The target is an ECF subfamily RNA polymerase sigma factor from Cystobacterineae: MSRALHSQAPPALPDRPVSFDTLYEEHAEDVYVWAMRYAAGRSGWAEDVTHDVFLKAWEHRAWLREEDVRGWLFRVTQNVAFSALRRERTFRQRIADLVSPVQPARTESTPETALARREAVRSATATLDRLPGQERVVMALKILDDLSQREIAQLLSLSEGYVSKLISRAQGRLSAWGWKVDDGSP

The starting design is a 93-residue minibinder: MVDLKNMSLEELMEELREFVREAVEYASKNEDAREEYLYEIRKFNFRIFFSLLSRVDEKLEEGGGSAEERIRKVRRVYREYRREWREIRRELR

Backbone model:
Amino acid sequence: MSRALHSQAPPALPDRPVSFDTLYEEHAEDVYVWAMRYAAGRSGWAEDVTHDVFLKAWEHRAWLREEDVRGWLFRVTQNVAFSALRRERTFRQRIADLVSPVQPARTESTPETALARREAVRSATATLDRLPGQERVVMALKILDDLSQREIAQLLSLSEGYVSKLISRAQGRLSAWGWKVDDGSP
Amino acid sequence: MVDLKNMSLEELMEELREFVREAVEYASKNEDAREEYLYEIRKFNFRIFFSLLSRVDEKLEEGGGSAEERIRKVRRVYREYRREWREIRRELR
Repeated sequence: MSRALHSQAPPALPDRPVSFDTLYEEHAEDVYVWAMRYAAGRSGWAEDVTHDVFLKAWEHRAWLREEDVRGWLFRVTQNVAFSALRRERTFRQRIADLVSPVQPARTESTPETALARREAVRSATATLDRLPGQERVVMALKILDDLSQREIAQLLSLSEGYVSKLISRAQGRLSAWGWKVDDGSP
Repeated sequence: MVDLKNMSLEELMEELREFVREAVEYASKNEDAREEYLYEIRKFNFRIFFSLLSRVDEKLEEGGGSAEERIRKVRRVYREYRREWREIRRELR
């Protein structure tokens, strides 16, 4: 009966077992917001991803630890979304003018700076919505979460070469649309 | 808000439909509340989902099934629930 644990969940039961009700109450909106990054306005799609994620959380509840659960949910959300978008296959689309991309940052800002950053993130998300689904996930992880290609590959269980290929394709589309990606790379 | 714990799938889905109808009616009269009601619909819908998982798991544990059998049956119930929810969701447009 040894079903391989696909995720990074620990094999032993944690000292503080997570309550599934608490897990949902504390994290459901985060998961939904993460899924909405890739939904291209389809809120029902993001709900479906959210339900899929929490079904997986329910299946793994004996191994989840409360201190690790948010990171685990983030990773599962990315993988569920990536797989769903991989199956959809979206056609390339030509996209018009775009606002300058937001610089990757984790620091809090003043209210004025916070408003500008929020609007830049929203504009970057709208631009990302035009990418084919797999490219959209990879570029969002790169731009919005400041992950390296290696980190993205590890997160999605892909080769670094395949991640590099997706990034290169996405950057080509964005460049053709007039949008410059600021990834901190020369 | 009723106790969902002892409801059948059909009863749970009917509670969800009624909640959605009430929210849509209120939102049609109060545009400022729409996002709040969509959020509340999502929360209630997940409580329905959680009730289904718990009920199926309890019945399978009583029958002595393996963890893999329980997961397979829960996934089957989930697919039926998801189909029903998608039909209800079309009414939100």

The site is a helical surface of the target where aromatic and aliphatic side chains (F20, Y24, Y32, H51, F54, L55, W58) lie among acidic ones (D21, E29, E47, D48, D52, E59) and the basic R61. Binder helix 2 meets it largely with hydrophobic residues, while helix 3 mixes these with arginines that face the acids. Every gain, loss or lack of effect described here, like every structure, is computed rather than measured.

The first candidate, R79K, leaves predicted binding unchanged. Position 79 is on binder helix 3, and neither arginine nor lysine makes a lasting contact with the target from there. The starting design remains the parent, the running best on which each new candidate is built.

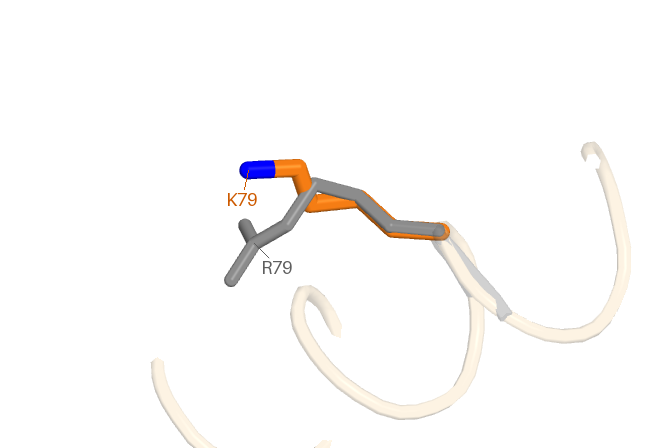
The R79K swap, with no target residue near enough to draw; close-ups show the old side chain in gray, the new one in orange and any target residues in blue. These views use one predicted model apiece and draw its polar contacts as dashes; the text follows the consensus of the predictions, so the two can differ.

With S8N/F50R, predicted binding is improved. Loop position 8 does not engage the target before or after. On helix 2, F50 lies against target F20 and D21, whereas R50 runs along D21, Y24 and E25 and forms a salt bridge with E25. Binder F49 also gains contact with target Y24, and binder S54 a hydrogen bond to target D21. Arginine plausibly suits this acidic patch, although neither swap is tested alone. Both are carried forward.

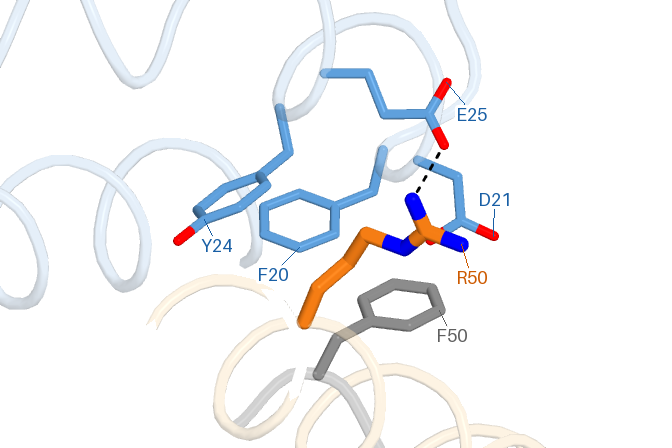
The F50R swap beside target F20, D21, Y24 and E25.

D57V weakens the modelled interaction. The helix 2 aspartate rests on target W58 and pairs with target R61. Valine still touches W58 but cannot form the salt bridge, and binder L53 also loses its contact with W58. The negative charge appears useful here, and the parent keeps D57.

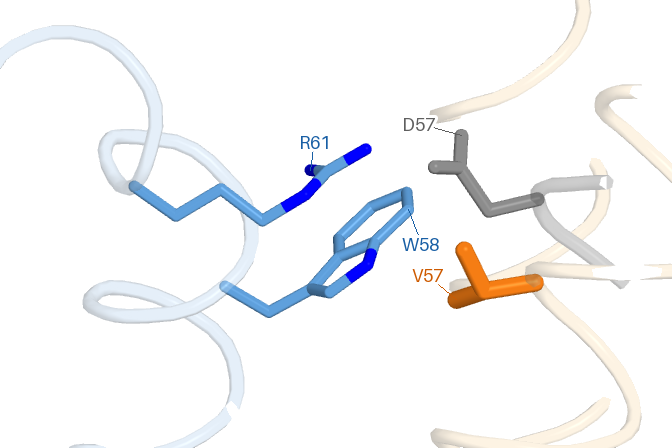
The D57V swap with target W58 and R61.

Predicted binding is about the same after S54G. Glycine removes the helix 2 hydroxyl that hydrogen-bonds to target D21 and supplies no contact in its place, which suggests that this bond contributes little. The swap is not kept.

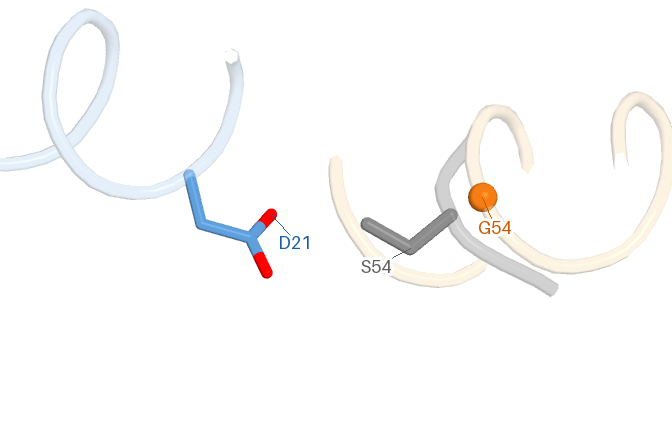
The S54G swap next to target D21.

F49H makes the modelled interaction stronger. The phenylalanine on helix 2 sits against target Y24, H51 and F54. Histidine gives up F54, stays against the other two and adds a hydrogen bond to Y24. Elsewhere, binder N45 gains a hydrogen bond to target H51 and binder L53 reaches target L55, while binder Y78 loses its bond to the backbone of target D52. A smaller ring that can hydrogen-bond may be a better match for these polar aromatic neighbours. This candidate becomes the parent.

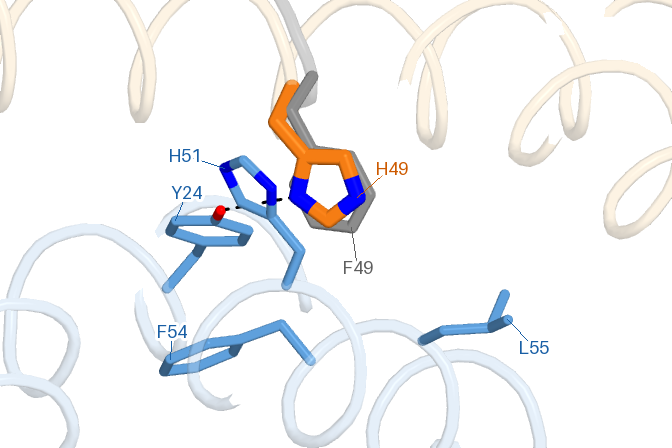
The F49H swap among target Y24, H51, F54 and L55.

R82S reduces predicted binding. From helix 3, the arginine lies along target D48 and forms a salt bridge with D52. Serine is apparently too short to reach either. Because packing and charge disappear together, this candidate cannot show which matters more, and it is set aside.

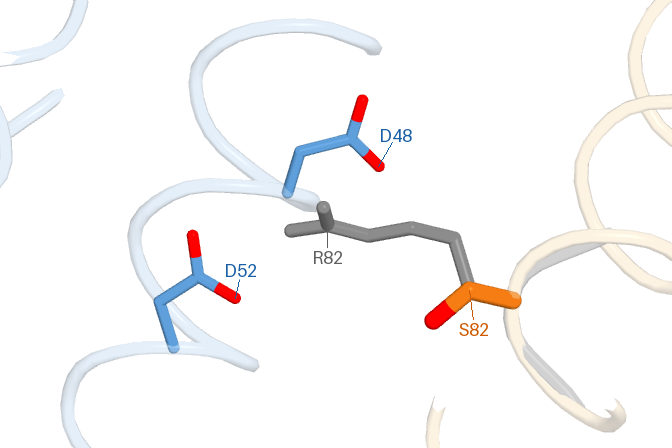
The R82S swap with target D48 and D52.

The modelled interaction gets weaker with W85M. The tryptophan on helix 3 donates a hydrogen bond to target E47, whereas methionine has no side-chain donor and finds no stable contact. The salt bridge from binder R86 to target D48 is lost too. Binder N45 and F46 pick up contacts with target E47, but these seem not to compensate, so W85 stays.

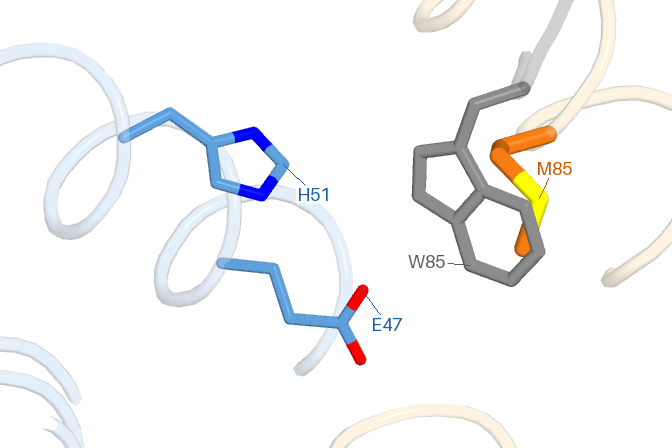
The W85M swap near target E47 and H51.

For R82Y, predicted binding is greatly reduced. Tyrosine gives up the salt bridge to target D52, but lies against D48 and H51 and hydrogen-bonds to the D48 backbone. Binder Y78 and R89 also gain bonds to the target backbone, at D52 and G44 respectively. However, binder L53 comes away from target L55 and W58. One reading is that the bulky, rigid ring fits only at the expense of hydrophobic packing farther along the interface. The parent is retained.

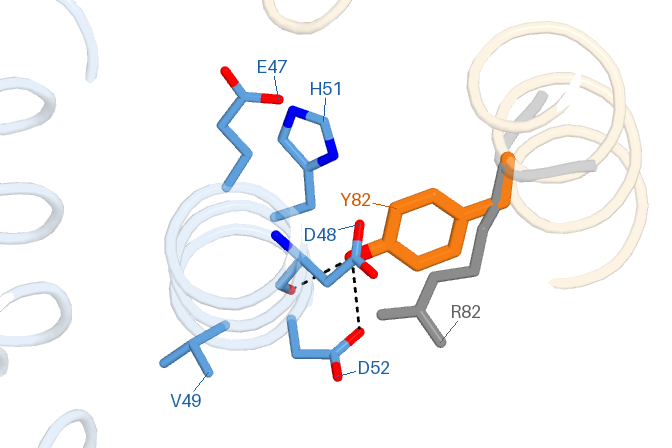
The R82Y swap with target E47, D48, V49, H51 and D52.

N45S has no appreciable effect on predicted binding. The asparagine on helix 2 hydrogen-bonds to target H51, and the shorter serine only grazes that ring. The bond therefore looks dispensable, and the parent stays as it is.

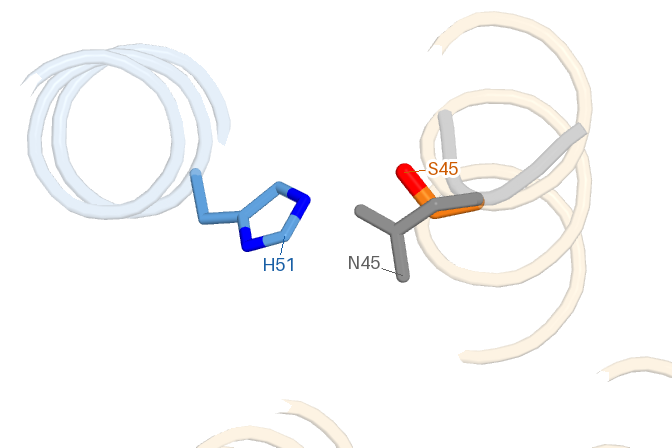
The N45S swap beside target H51.

Y78W lowers predicted binding. The helix 3 tyrosine contacts target H51 and L55 and hydrogen-bonds to D52, while tryptophan keeps only the H51 contact. The larger ring system may be hard to accommodate between the two proteins, and it is not adopted.

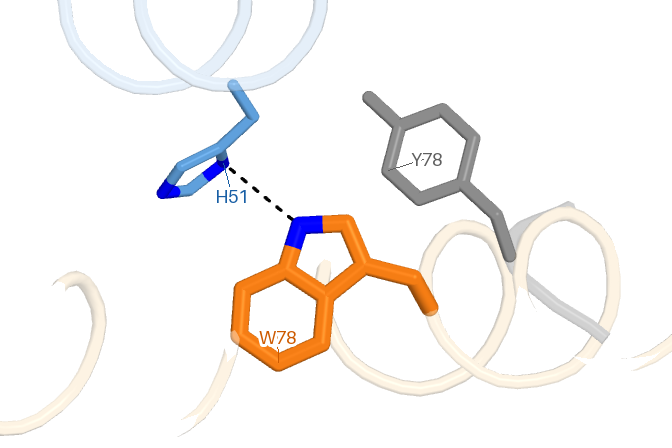
The Y78W swap with target H51, the old binder overlaid on the new pose.

The modelled interaction gets much weaker with N45E/R89P. E45 still hydrogen-bonds to target H51 but brings a negative charge close to target E47. On helix 3, proline removes the contact R89 makes with target G44 and its salt bridges to E47 and D48, and binder Y81 loses touch with target H51. Charge repulsion, lost ion pairs and proline's tendency to disrupt helices could all contribute, and their shares cannot be separated. Neither swap is kept.

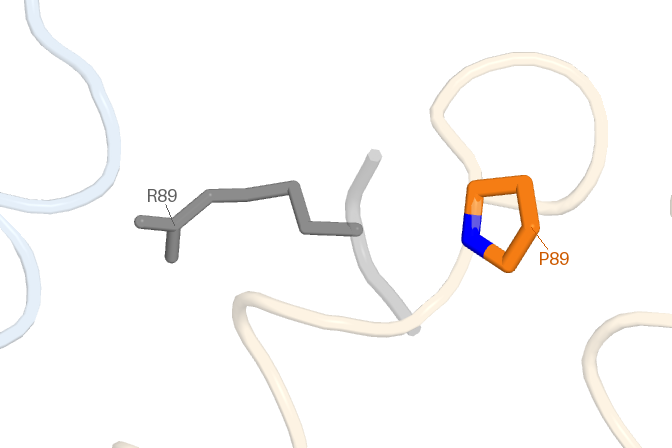
The R89P swap, with the old binder overlaid on the new pose and no target residue near enough to draw.

H49M sharply reduces predicted binding. Methionine still lies against target Y24 and H51 and also reaches L55, but the hydrogen bond to Y24 is gone. Since phenylalanine also lacks this bond and also does less well than histidine, the likely preference is for a compact ring with a polar group. H49 remains in the parent.

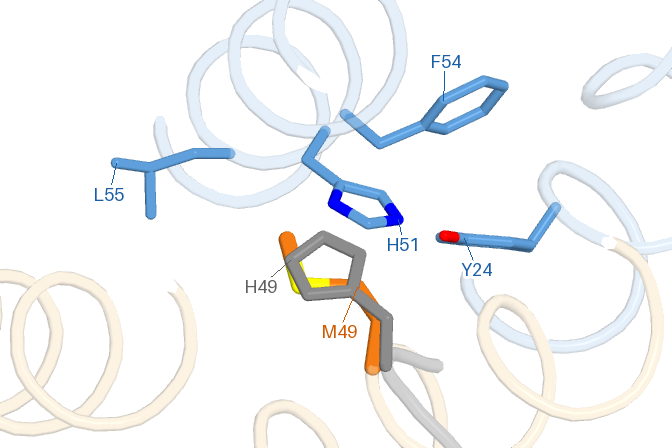
The H49M swap among target Y24, H51, F54 and L55.

With R82M, predicted binding is essentially unchanged. Methionine loses the salt bridge to target D52 but stays against D48 and adds H51, while binder Y78 and R89 gain hydrogen bonds to the target backbone. Taken with the serine and tyrosine candidates, this suggests that position 82 depends more on a long, flexible side chain than on charge. The parent keeps its arginine.

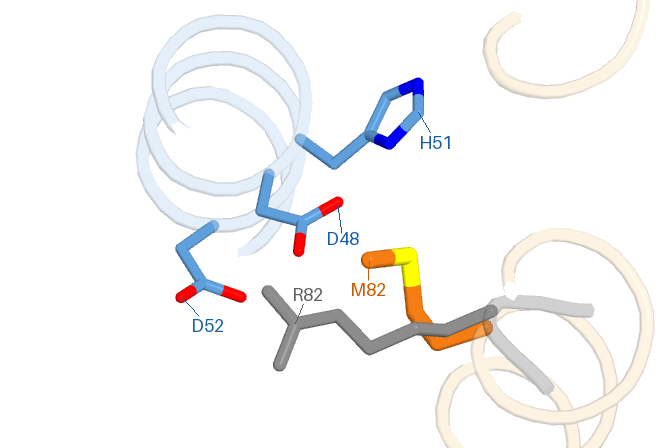
The R82M swap with target D48, H51 and D52.

Predicted binding is improved by Y78S. Serine retains contact with target L55 but gives up the tyrosine's contact with H51 and its hydrogen bond to D52. The gains appear on binder helix 2, where F46 meets target E47, the L53 backbone hydrogen-bonds to target W58, and V56 settles against that same tryptophan. A small residue at 78 may let the neighbouring helix sit more closely, which would also fit the result for the bulkier Y78W. This candidate becomes the parent.

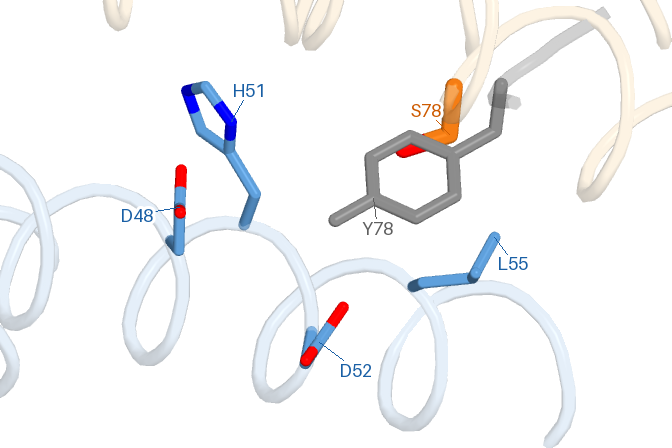
The Y78S swap with target D48, H51, D52 and L55.

R90K leaves the modelled interaction about as strong as before. Neither residue engages the target from this helix 3 position. Binder I71 loses its contact with target E59 at no evident cost, and the swap is not carried forward.

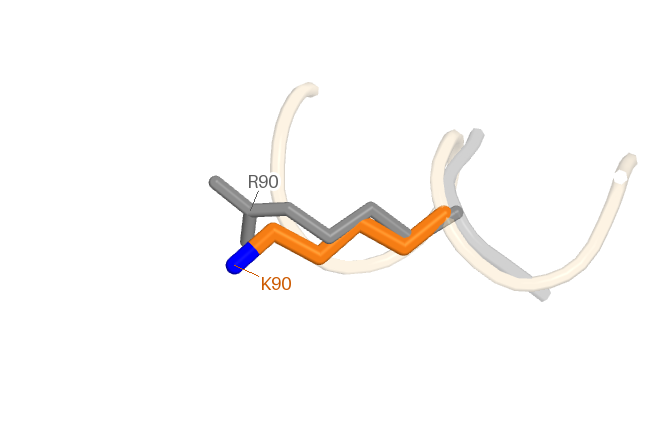
The R90K swap, with no target residue close enough to be shown.

After N45S/A67E, predicted binding is unchanged. S45 loses the hydrogen bond to target H51. On helix 3, where A67 makes no contact, E67 forms a salt bridge with target R61, and binder W85 no longer rests against target E47. As N45S alone is neutral in an earlier parent, the added ion pair seems to bring little. The parent is retained.

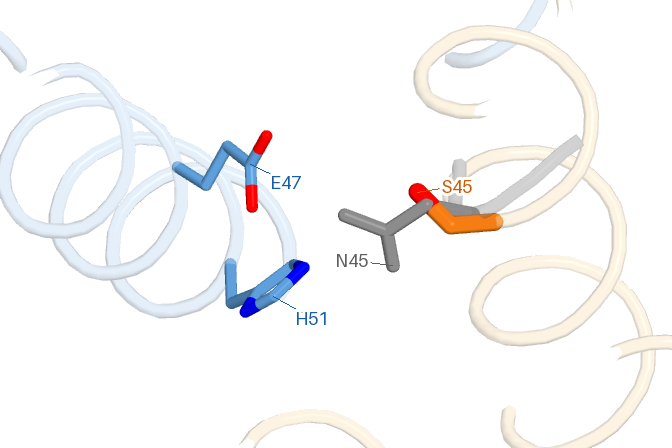
The N45S swap with target E47 and H51.

The best design overall carries S8N/F49H/F50R/Y78S. Its predicted binding is greatly improved over the start, and its interface is modelled with confidence. Its sequence is: MVDLKNMNLEELMEELREFVREAVEYASKNEDAREEYLYEIRKFNFRIHRSLLSRVDEKLEEGGGSAEERIRKVRRVSREYRREWREIRRELR

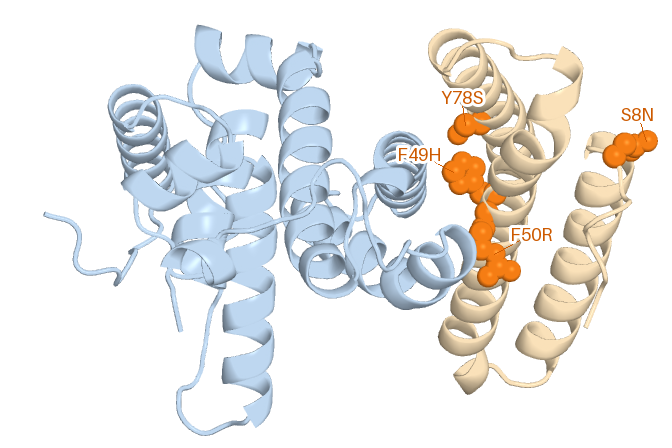
The whole final complex, with the target in pale blue, the binder in pale orange and the side chains that differ from the start as orange spheres.

For this target, the predictions favor a hydrophobic centre flanked by complementary charges. In the final model, binder F46 covers the target surface around Y24, A28, Y32 and H51, while binder L53, V56 and V74 gather around target L55 and W58, although none of these binder positions is varied. Position 49 does best with histidine, which both packs against and hydrogen-bonds to target Y24. Position 78 does best with a small side chain such as serine, and position 82 with a long, flexible one, either arginine or methionine.

Around that centre, the favored design has an acid at 57 facing target R61 and a tryptophan at 85 bonded to target E47. Its arginines at 42, 50, 75, 86 and 89 pair with target E29, E25, E59, D48 and E47, respectively. The hydrogen bonds from binder positions 45 and 54 appear optional, and lysine serves as well as arginine at 79 and 90. The predictions argue against large rings at 78 or 82, serine at 82, nonpolar replacements at 49 or 57, methionine at 85, and an acid at 45 combined with proline at 89.